Designing a minibinder for a Saccharopolyspora anti-anti-sigma factor

A phenylalanine stood out on the β-strands of this site, with a proline-bearing loop and a patch of valines nearby and polar residues along the margins. The target was an anti-anti-sigma factor from Saccharopolyspora, and the binder was a helical protein of 88 residues. All structures and outcomes here came from a prediction model, and none was confirmed by experiment.

Target sequence: MVSNADSPGPVPPQRGGSRRAPGPAPGALRVRVFQPGEGVVVVQVEGELDLAARNLLTGPLNEQLEAAVTVLVLDLSHVTFINSEGAAALVEARRLAEGRRTELVLVSSRAVDRLLRLLELTGRFNYAAREESSAR

Starting binder: MSLLIEAAVLYAELERLSRGDPELRRILAEYRRRVERAFSAGDPRRAIKLMIKALGALAEASDDGELRRAIERLRRRYERVLEEAEEQ

Predicted structure:
């Protein structure tokens, strides 16, 4: 691994908290980028994917898609909530990937699956197989 | 899905599981270079095997039962991934 330059860019300064606003809440969006090998990038997303989080995701995705990446894995398996703004961010990511000839692969979650099905977008994406047998 | 993608996902999951835990980070560091060399050599099967070993070490070091169960679920999942790949 090349470094811990894991900053997804400078976090925008939070607007001044009014009361006893603590630091980022435990469910705040986190985006991390890993490149374990040439041409393969994983963008790992945790927390809530909504309008505010969309801006945090868009920059790192654009940077990776501009750098001749063959496969971009968008790991949403730890996304606990997503709304229509978050879904729009995923559709935009797909459009950008197609324009760069990058294969975009989603690792989904229950929240993401449910929303994409509701919006009839499930078929727009390629998914990594993600199974946990409940036979036990 | 290709083994390369599976390996990349597992790599990111190990980084997530160890984040914020110095003991787990130290343990994972013992495997990281070997894992990255397997990726560089174009050998995702070897990368996954190494990461499964790392999961075993993390499980042994974990004092948290919930975390240990999560680690064991990952290990079983990726053992299955390797088994299925041998049918190819």
């Amino acid at each position: 691994m090349v470094s811990n330059a894991d900053s997804p860019g400078p976090v925008p300064p939070q607007r001044g908290g009014s009361r006893r606003a603590p630091g980022p809440a435990p469910g705040a969006l986190r985006v991390r980028v890993f490149q374990p090998g040439e041409g393969v990038v994983v963008v790992q997303v945790e927390g809530e994917l909504d309008l505010a989080a969309r801006n945090l995701l868009t920059g790192p995705l654009n940077e990776q898609l501009e750098a001749a990446v063959t496969v971009l894995v968008l790991d949403l398996s730890h996304v606990t909530f997503i709304n229509s703004e978050g879904a729009a961010a995923l559709v935009e990511a797909r459009r950008l990937a197609e324009g760069r000839r990058t294969e975009l692969v989603l690792v989904s979650s229950r929240a993401v699956d449910r929303l994409l099905r509701l919006l009839e977008l499930t078929g727009r994406f390629n998914y990594a197989a993600r199974e946990e047998s409940s036979a036990r | 899905m290709s083994l390369l993608i599976e390996a990349a996902v597992l790599y990111a999951e190990l980084e997530r599981l160890s984040r914020g835990d110095p003991e787990l980070r130290r343990i994972l560091a013992e495997y990281r270079r070997r894992v990255e060399r397997a990726f560089s050599a174009g050998d995702p099967r070897r990368a996954i095997k190494l990461m499964i070993k790392a999961l075993g070490a993390l499980a042994e070091a974990s004092d948290d039962g919930e975390l240990r169960r999560a680690i064991e679920r990952l290990r079983r999942r990726y053992e299955r991934v390797l088994e299925e790949a041998e049918e190819q």

In the starting model, the binder's first helix lay against the target's strands, and its second helix touched the proline loop. Every mutation was made in the binder, and each round was built on and compared with the best design so far.

Round 1. Y11E, in helix 1, was predicted to bind much more weakly and was dropped. The tyrosine had rested against the target's F34 and P36, whereas the glutamate variant could not be placed reliably on the target. Aromatic rings pair well with both phenylalanine and proline, so a smaller, charged side chain was probably a poor partner for this nonpolar surface.

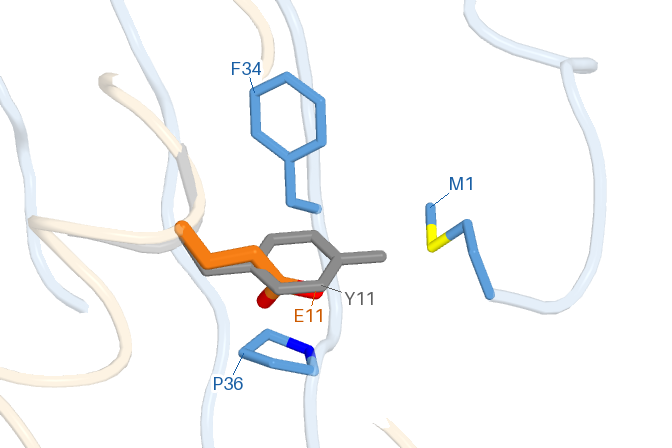
Y11E beside target F34 and P36, with the old side chain in gray, the new one in orange and target residues in blue. Each close-up shows one of several predicted models, with close polar atoms joined by dashes; the discussion ignores those that don't recur across predictions.

Round 2. With L10A, also in helix 1, predicted binding was far weaker, and leucine stayed. It had made no consistent contact with the target, yet the variant's position in the complex became uncertain. The contacts did not explain this, although the leucine may have supported the binder's own fold.

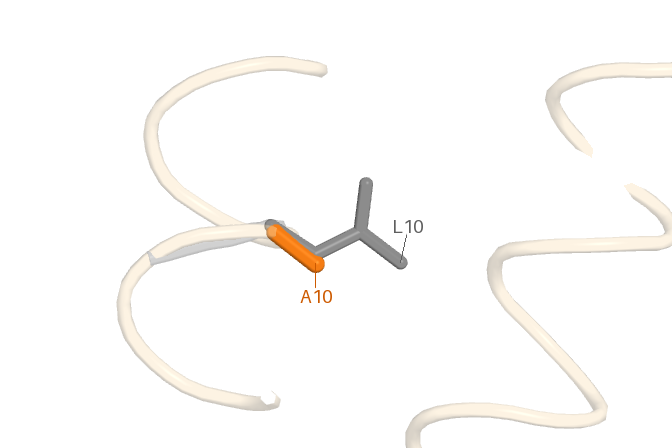
L10A, with no target residue near enough to be drawn.

Round 3. F39Y, in helix 2, ranked far worse and was discarded. The phenylalanine had leaned on target P36, and with tyrosine no dependable arrangement of the complex emerged. The mutation added only a hydroxyl, which suggested that there was little room, or no good hydrogen-bond partner, at the ring's tip.

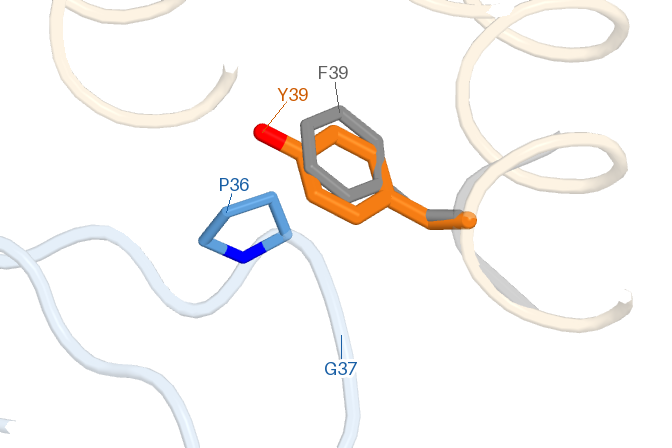
F39Y near target P36 and G37.

Round 4. F39D underperformed by a wide margin in silico, so phenylalanine remained. Again the model could not settle on a placement. Aspartate removed the ring that had covered target P36 and put a charge in its place. Together with round 3, this pointed to a preference for a wholly nonpolar side chain.

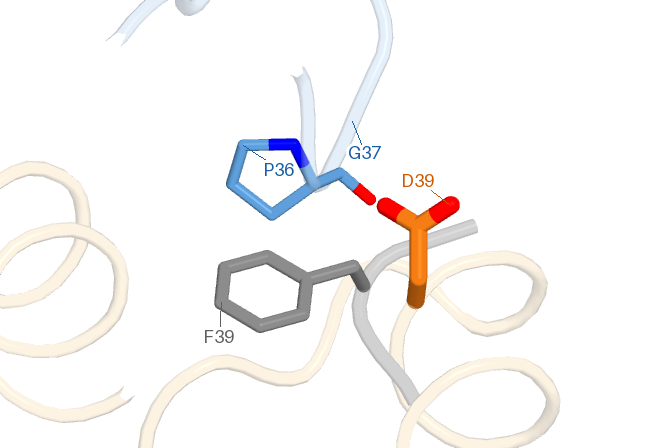
F39D near target P36 and G37.

Round 5. R32Q, in the binder's helix 2, left predicted binding about the same and was not adopted. Neither arginine nor glutamine engaged the target consistently, so the positive charge here seemed to matter little to the interface.

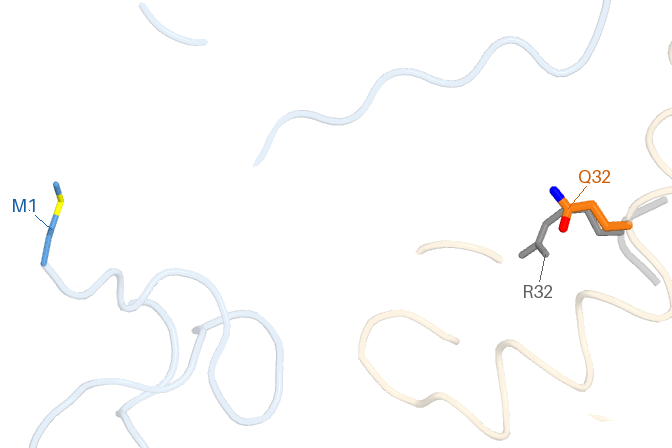
Binder mutation R32Q, shown with target M1.

Round 6. A8Y, in helix 1, was far inferior by the score and was set aside. The alanine had only grazed target P36, V40 and V42, and the tyrosine variant had no trustworthy placement. Light contact need not mean spare room: a small residue may be what lets a helix lie close, and a bulky ring probably prevented that.

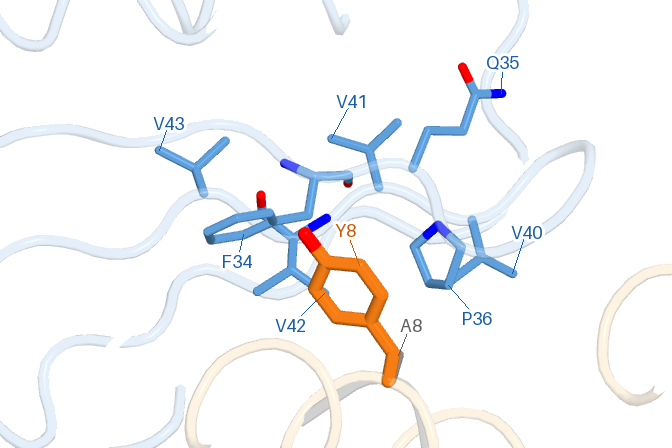
A8Y among target residues including F34, P36, V40 and V42.

Round 7. M51Q in helix 3 and R77Y in helix 4, made together, ranked better and gave the new best design so far. Position 51 stayed clear of the target with either side chain. The binder's R77 had sat near the like charge of target R130, while the tyrosine lay against target A129. Relief of repulsion or the new packing may have helped, but the pairing left neither mutation with a separate claim to the gain.

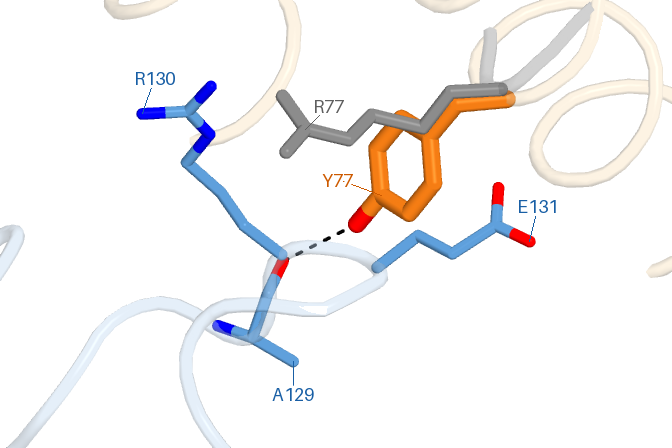
R77Y beside target A129, R130 and E131.

Round 8. The pair V9I and E13L, both in helix 1, was predicted to bind far more weakly and was not kept. The valine had touched target V107, while the glutamate had no lasting contact in the best design so far. The variant could not be docked with confidence. Isoleucine may have crowded the valine patch, or leucine may have suited its surroundings poorly, but the effects could not be separated.

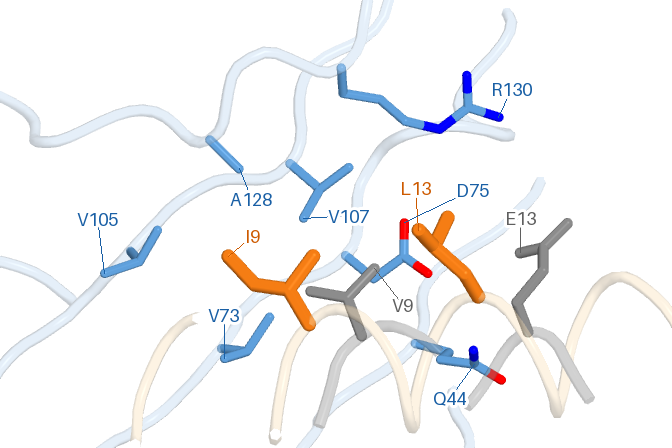
V9I and E13L with target residues including D75, V105, V107 and R130.

Round 9. R16A, in helix 1, was inferior by the score, and arginine was retained. It had both pressed against target H78 and hydrogen-bonded to it. Alanine still touched the histidine but could not form the bond, and the binder moved on the target. A polar side chain long enough to bond here therefore appeared useful.

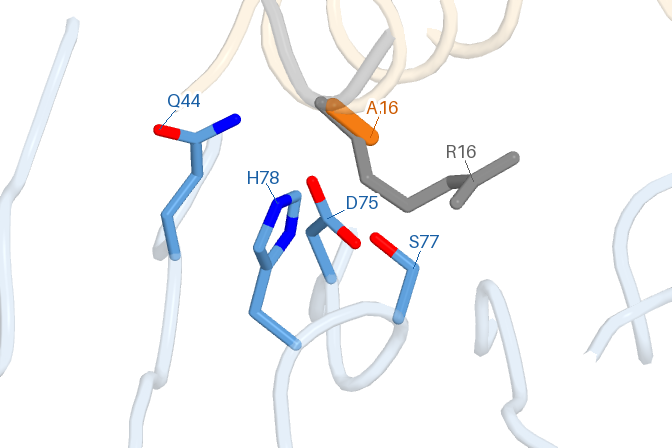
R16A facing target Q44, D75, S77 and H78.

Round 10. Predicted binding was much stronger with I5T, near the start of helix 1, and the mutation was carried forward. Isoleucine had contacted target V71, E103 and V105. Threonine kept these contacts and added a hydrogen bond to E103 as the binder settled into a different position. Its methyl group and hydroxyl plausibly suited this boundary between valines and an acidic side chain, although the repositioning may also have contributed.

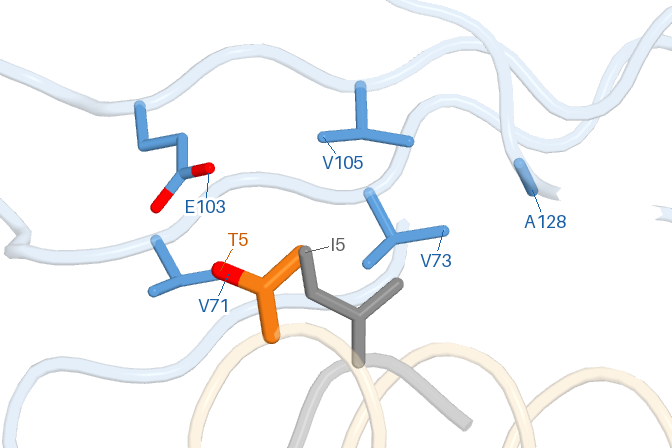
I5T among target V71, V73, E103 and V105.

Round 11. L4A, in helix 1, ranked much worse and was rejected. Leucine had nestled against target V40, T70 and V71, whereas alanine no longer held any contact. The binder shifted, and its M1 lost touch with target V105. The leucine's nonpolar bulk thus seemed to anchor this end of the helix.

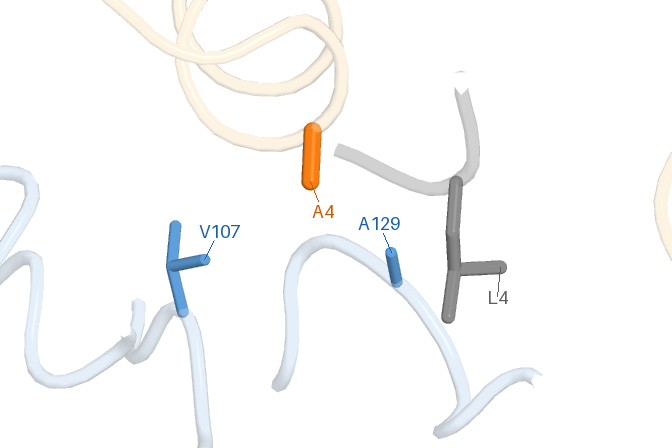
L4A, shown with target V107 and A129.

Round 12. F39Y, now on a design carrying I5T, M51Q and R77Y, underperformed heavily in silico and was not taken up. Phenylalanine had covered target P36 and V40, and tyrosine touched these as well as G37. The binder's R16 gained a salt bridge to target D75, while the binder's E36 came away from target P36. As in round 3, the hydroxyl seemed poorly accommodated, though the contacts did not account for so large a loss.

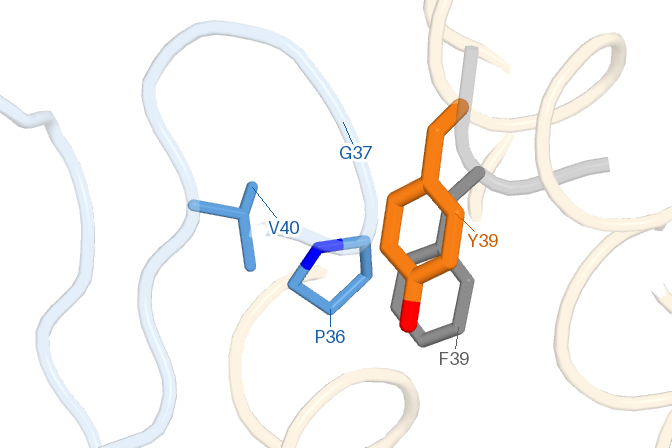
F39Y against target P36, G37 and V40.

Round 13. E13R, in helix 1, was predicted to bind more tightly and joined the best design so far. Glutamate had only brushed target V107, but the longer arginine hydrogen-bonded to the backbone of target A129. The binder's R16 also gained packing against target Q44, a hydrogen bond to the V45 backbone and a salt bridge to E46. Arginine can donate hydrogen bonds to backbone carbonyls, which glutamate cannot, so the benefit may have come from that bond as well as from the better seating of R16.

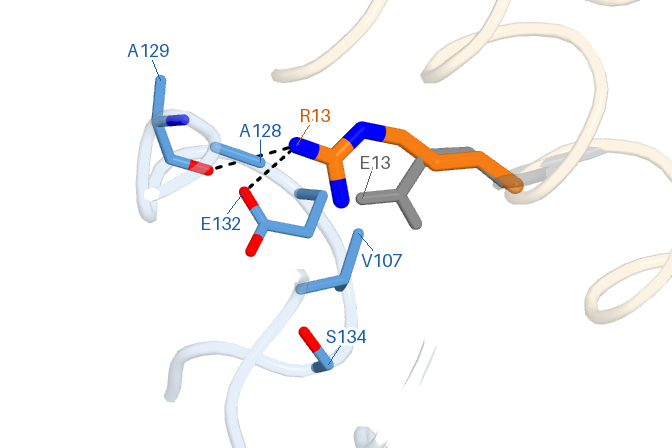
E13R with target residues including V107, A128, A129 and E132.

Round 14. For A8T, predicted binding was far weaker, and alanine stayed. It had sat lightly over target V40, V42, V71 and V73, and with threonine the model found no reliable fit. Even this modest, branched, polar side chain appeared to be too much for the valine patch. With round 6, the result suggested that position 8 needed to remain small.

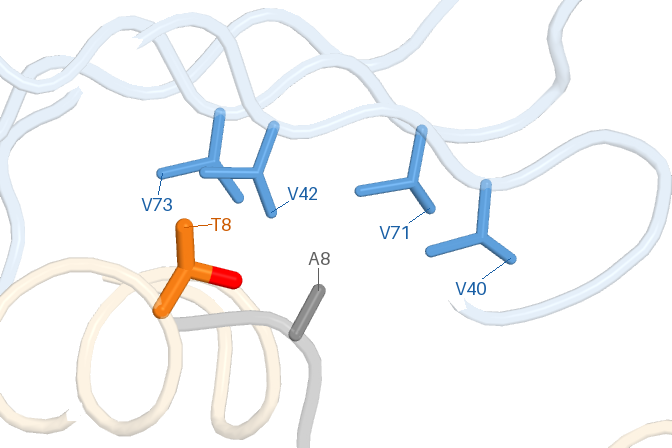
A8T over target V40, V42, V71 and V73.

Round 15. Y77R with R80N, both in helix 4, ranked about level with the best design so far, which was left unchanged. Arginine at 77 preserved the tyrosine's contact with target A129 and added a hydrogen bond to the R130 backbone. Position 80 had no regular contact before or after. Arginine was thus acceptable at 77 in this setting, a caution against attributing round 7 simply to the removal of its charge.

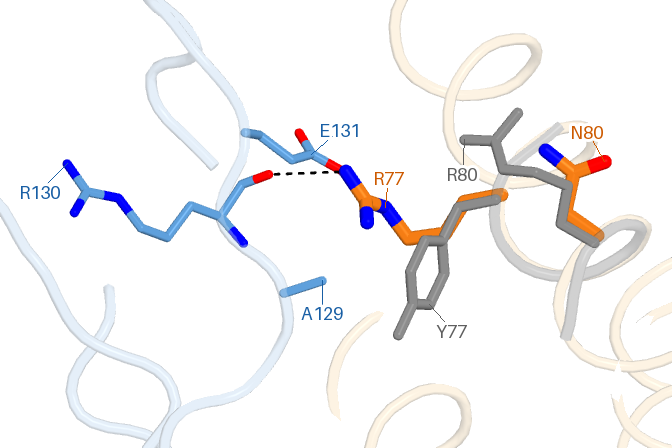
Y77R and R80N, shown with target A129, R130 and E131.

Round 16. R16Q in helix 1 with E36Y in helix 2 performed about the same in silico, and neither was kept. The arginine had formed salt bridges to target E46 and D75 within a hydrogen-bond network involving V45, D75, S77 and H78. Glutamine lost the salt bridges but still bonded to D75 and H78 and lay against Q44. Tyrosine at 36 extended the glutamate's contact with target P36 to G37. Elsewhere, binder L4, A12 and F39 gained contact with target T70, D75 and G37, respectively. Either the salt bridges were dispensable or the added packing offset their loss.

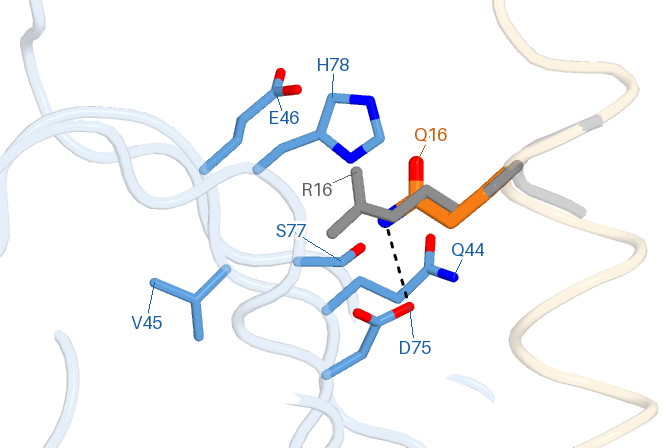
R16Q among target Q44, V45, E46, D75, S77 and H78.

Round 17. Y77I ranked far worse, so tyrosine was kept. Its ring had rested on target A129, while the isoleucine variant could not be positioned with any certainty. Tyrosine and arginine both have long side chains with flat ends, and the shorter, β-branched isoleucine may have lacked their reach or fitted helix 4 less well.

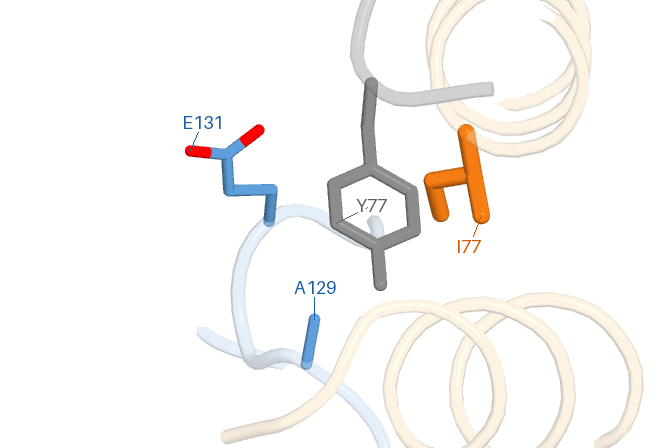
Y77I near target A129 and E131.

The best design overall came from round 13 and carried I5T, E13R, M51Q and R77Y. It was predicted to bind far more tightly than the starting design, with a confidently modelled interface.

Final binder: MSLLTEAAVLYARLERLSRGDPELRRILAEYRRRVERAFSAGDPRRAIKLQIKALGALAEASDDGELRRAIERLRRYYERVLEEAEEQ

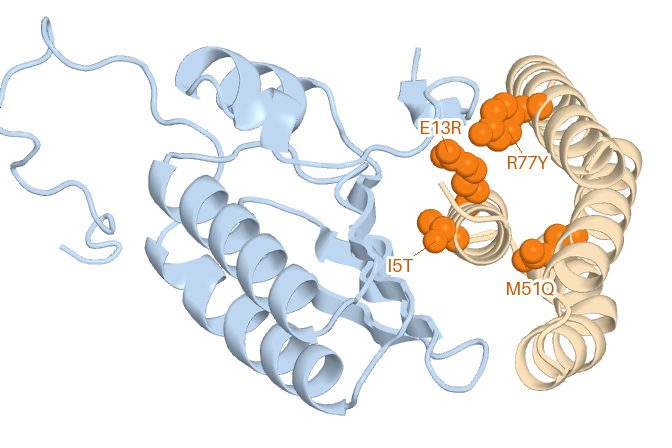
The whole final complex, with the target in pale blue, the binder in pale orange and side chains that differ from the start as orange spheres.

For this target, the predictions favored a binder whose first helix lay close along the valine-rich strands. That meant a substantial nonpolar side chain at binder position 4, as leucine provided against target V40 and V71, and a small alanine at position 8. Aromatic rings were favored around target F34 and P36, with tyrosine at binder position 11 and phenylalanine at 39.

At the margins, the predictions favored hydrogen-bonding side chains: threonine at binder position 5 for target E103, arginine at 13 for the target's A129 backbone, and arginine at 16 for target D75 and H78. Glutamine served comparably at 16 when accompanied by E36Y. Position 77 appeared to need a long side chain against target A129, either tyrosine or, alongside R80N, arginine.

The changes to avoid, by these predictions, were enlarging position 8, placing an acid at 11 or 39, adding a hydroxyl to F39, putting isoleucine at 77, and combining V9I with E13L. Trimming L4, R16 or L10 to alanine was also disfavored, even though L10 made no consistent contact with the target.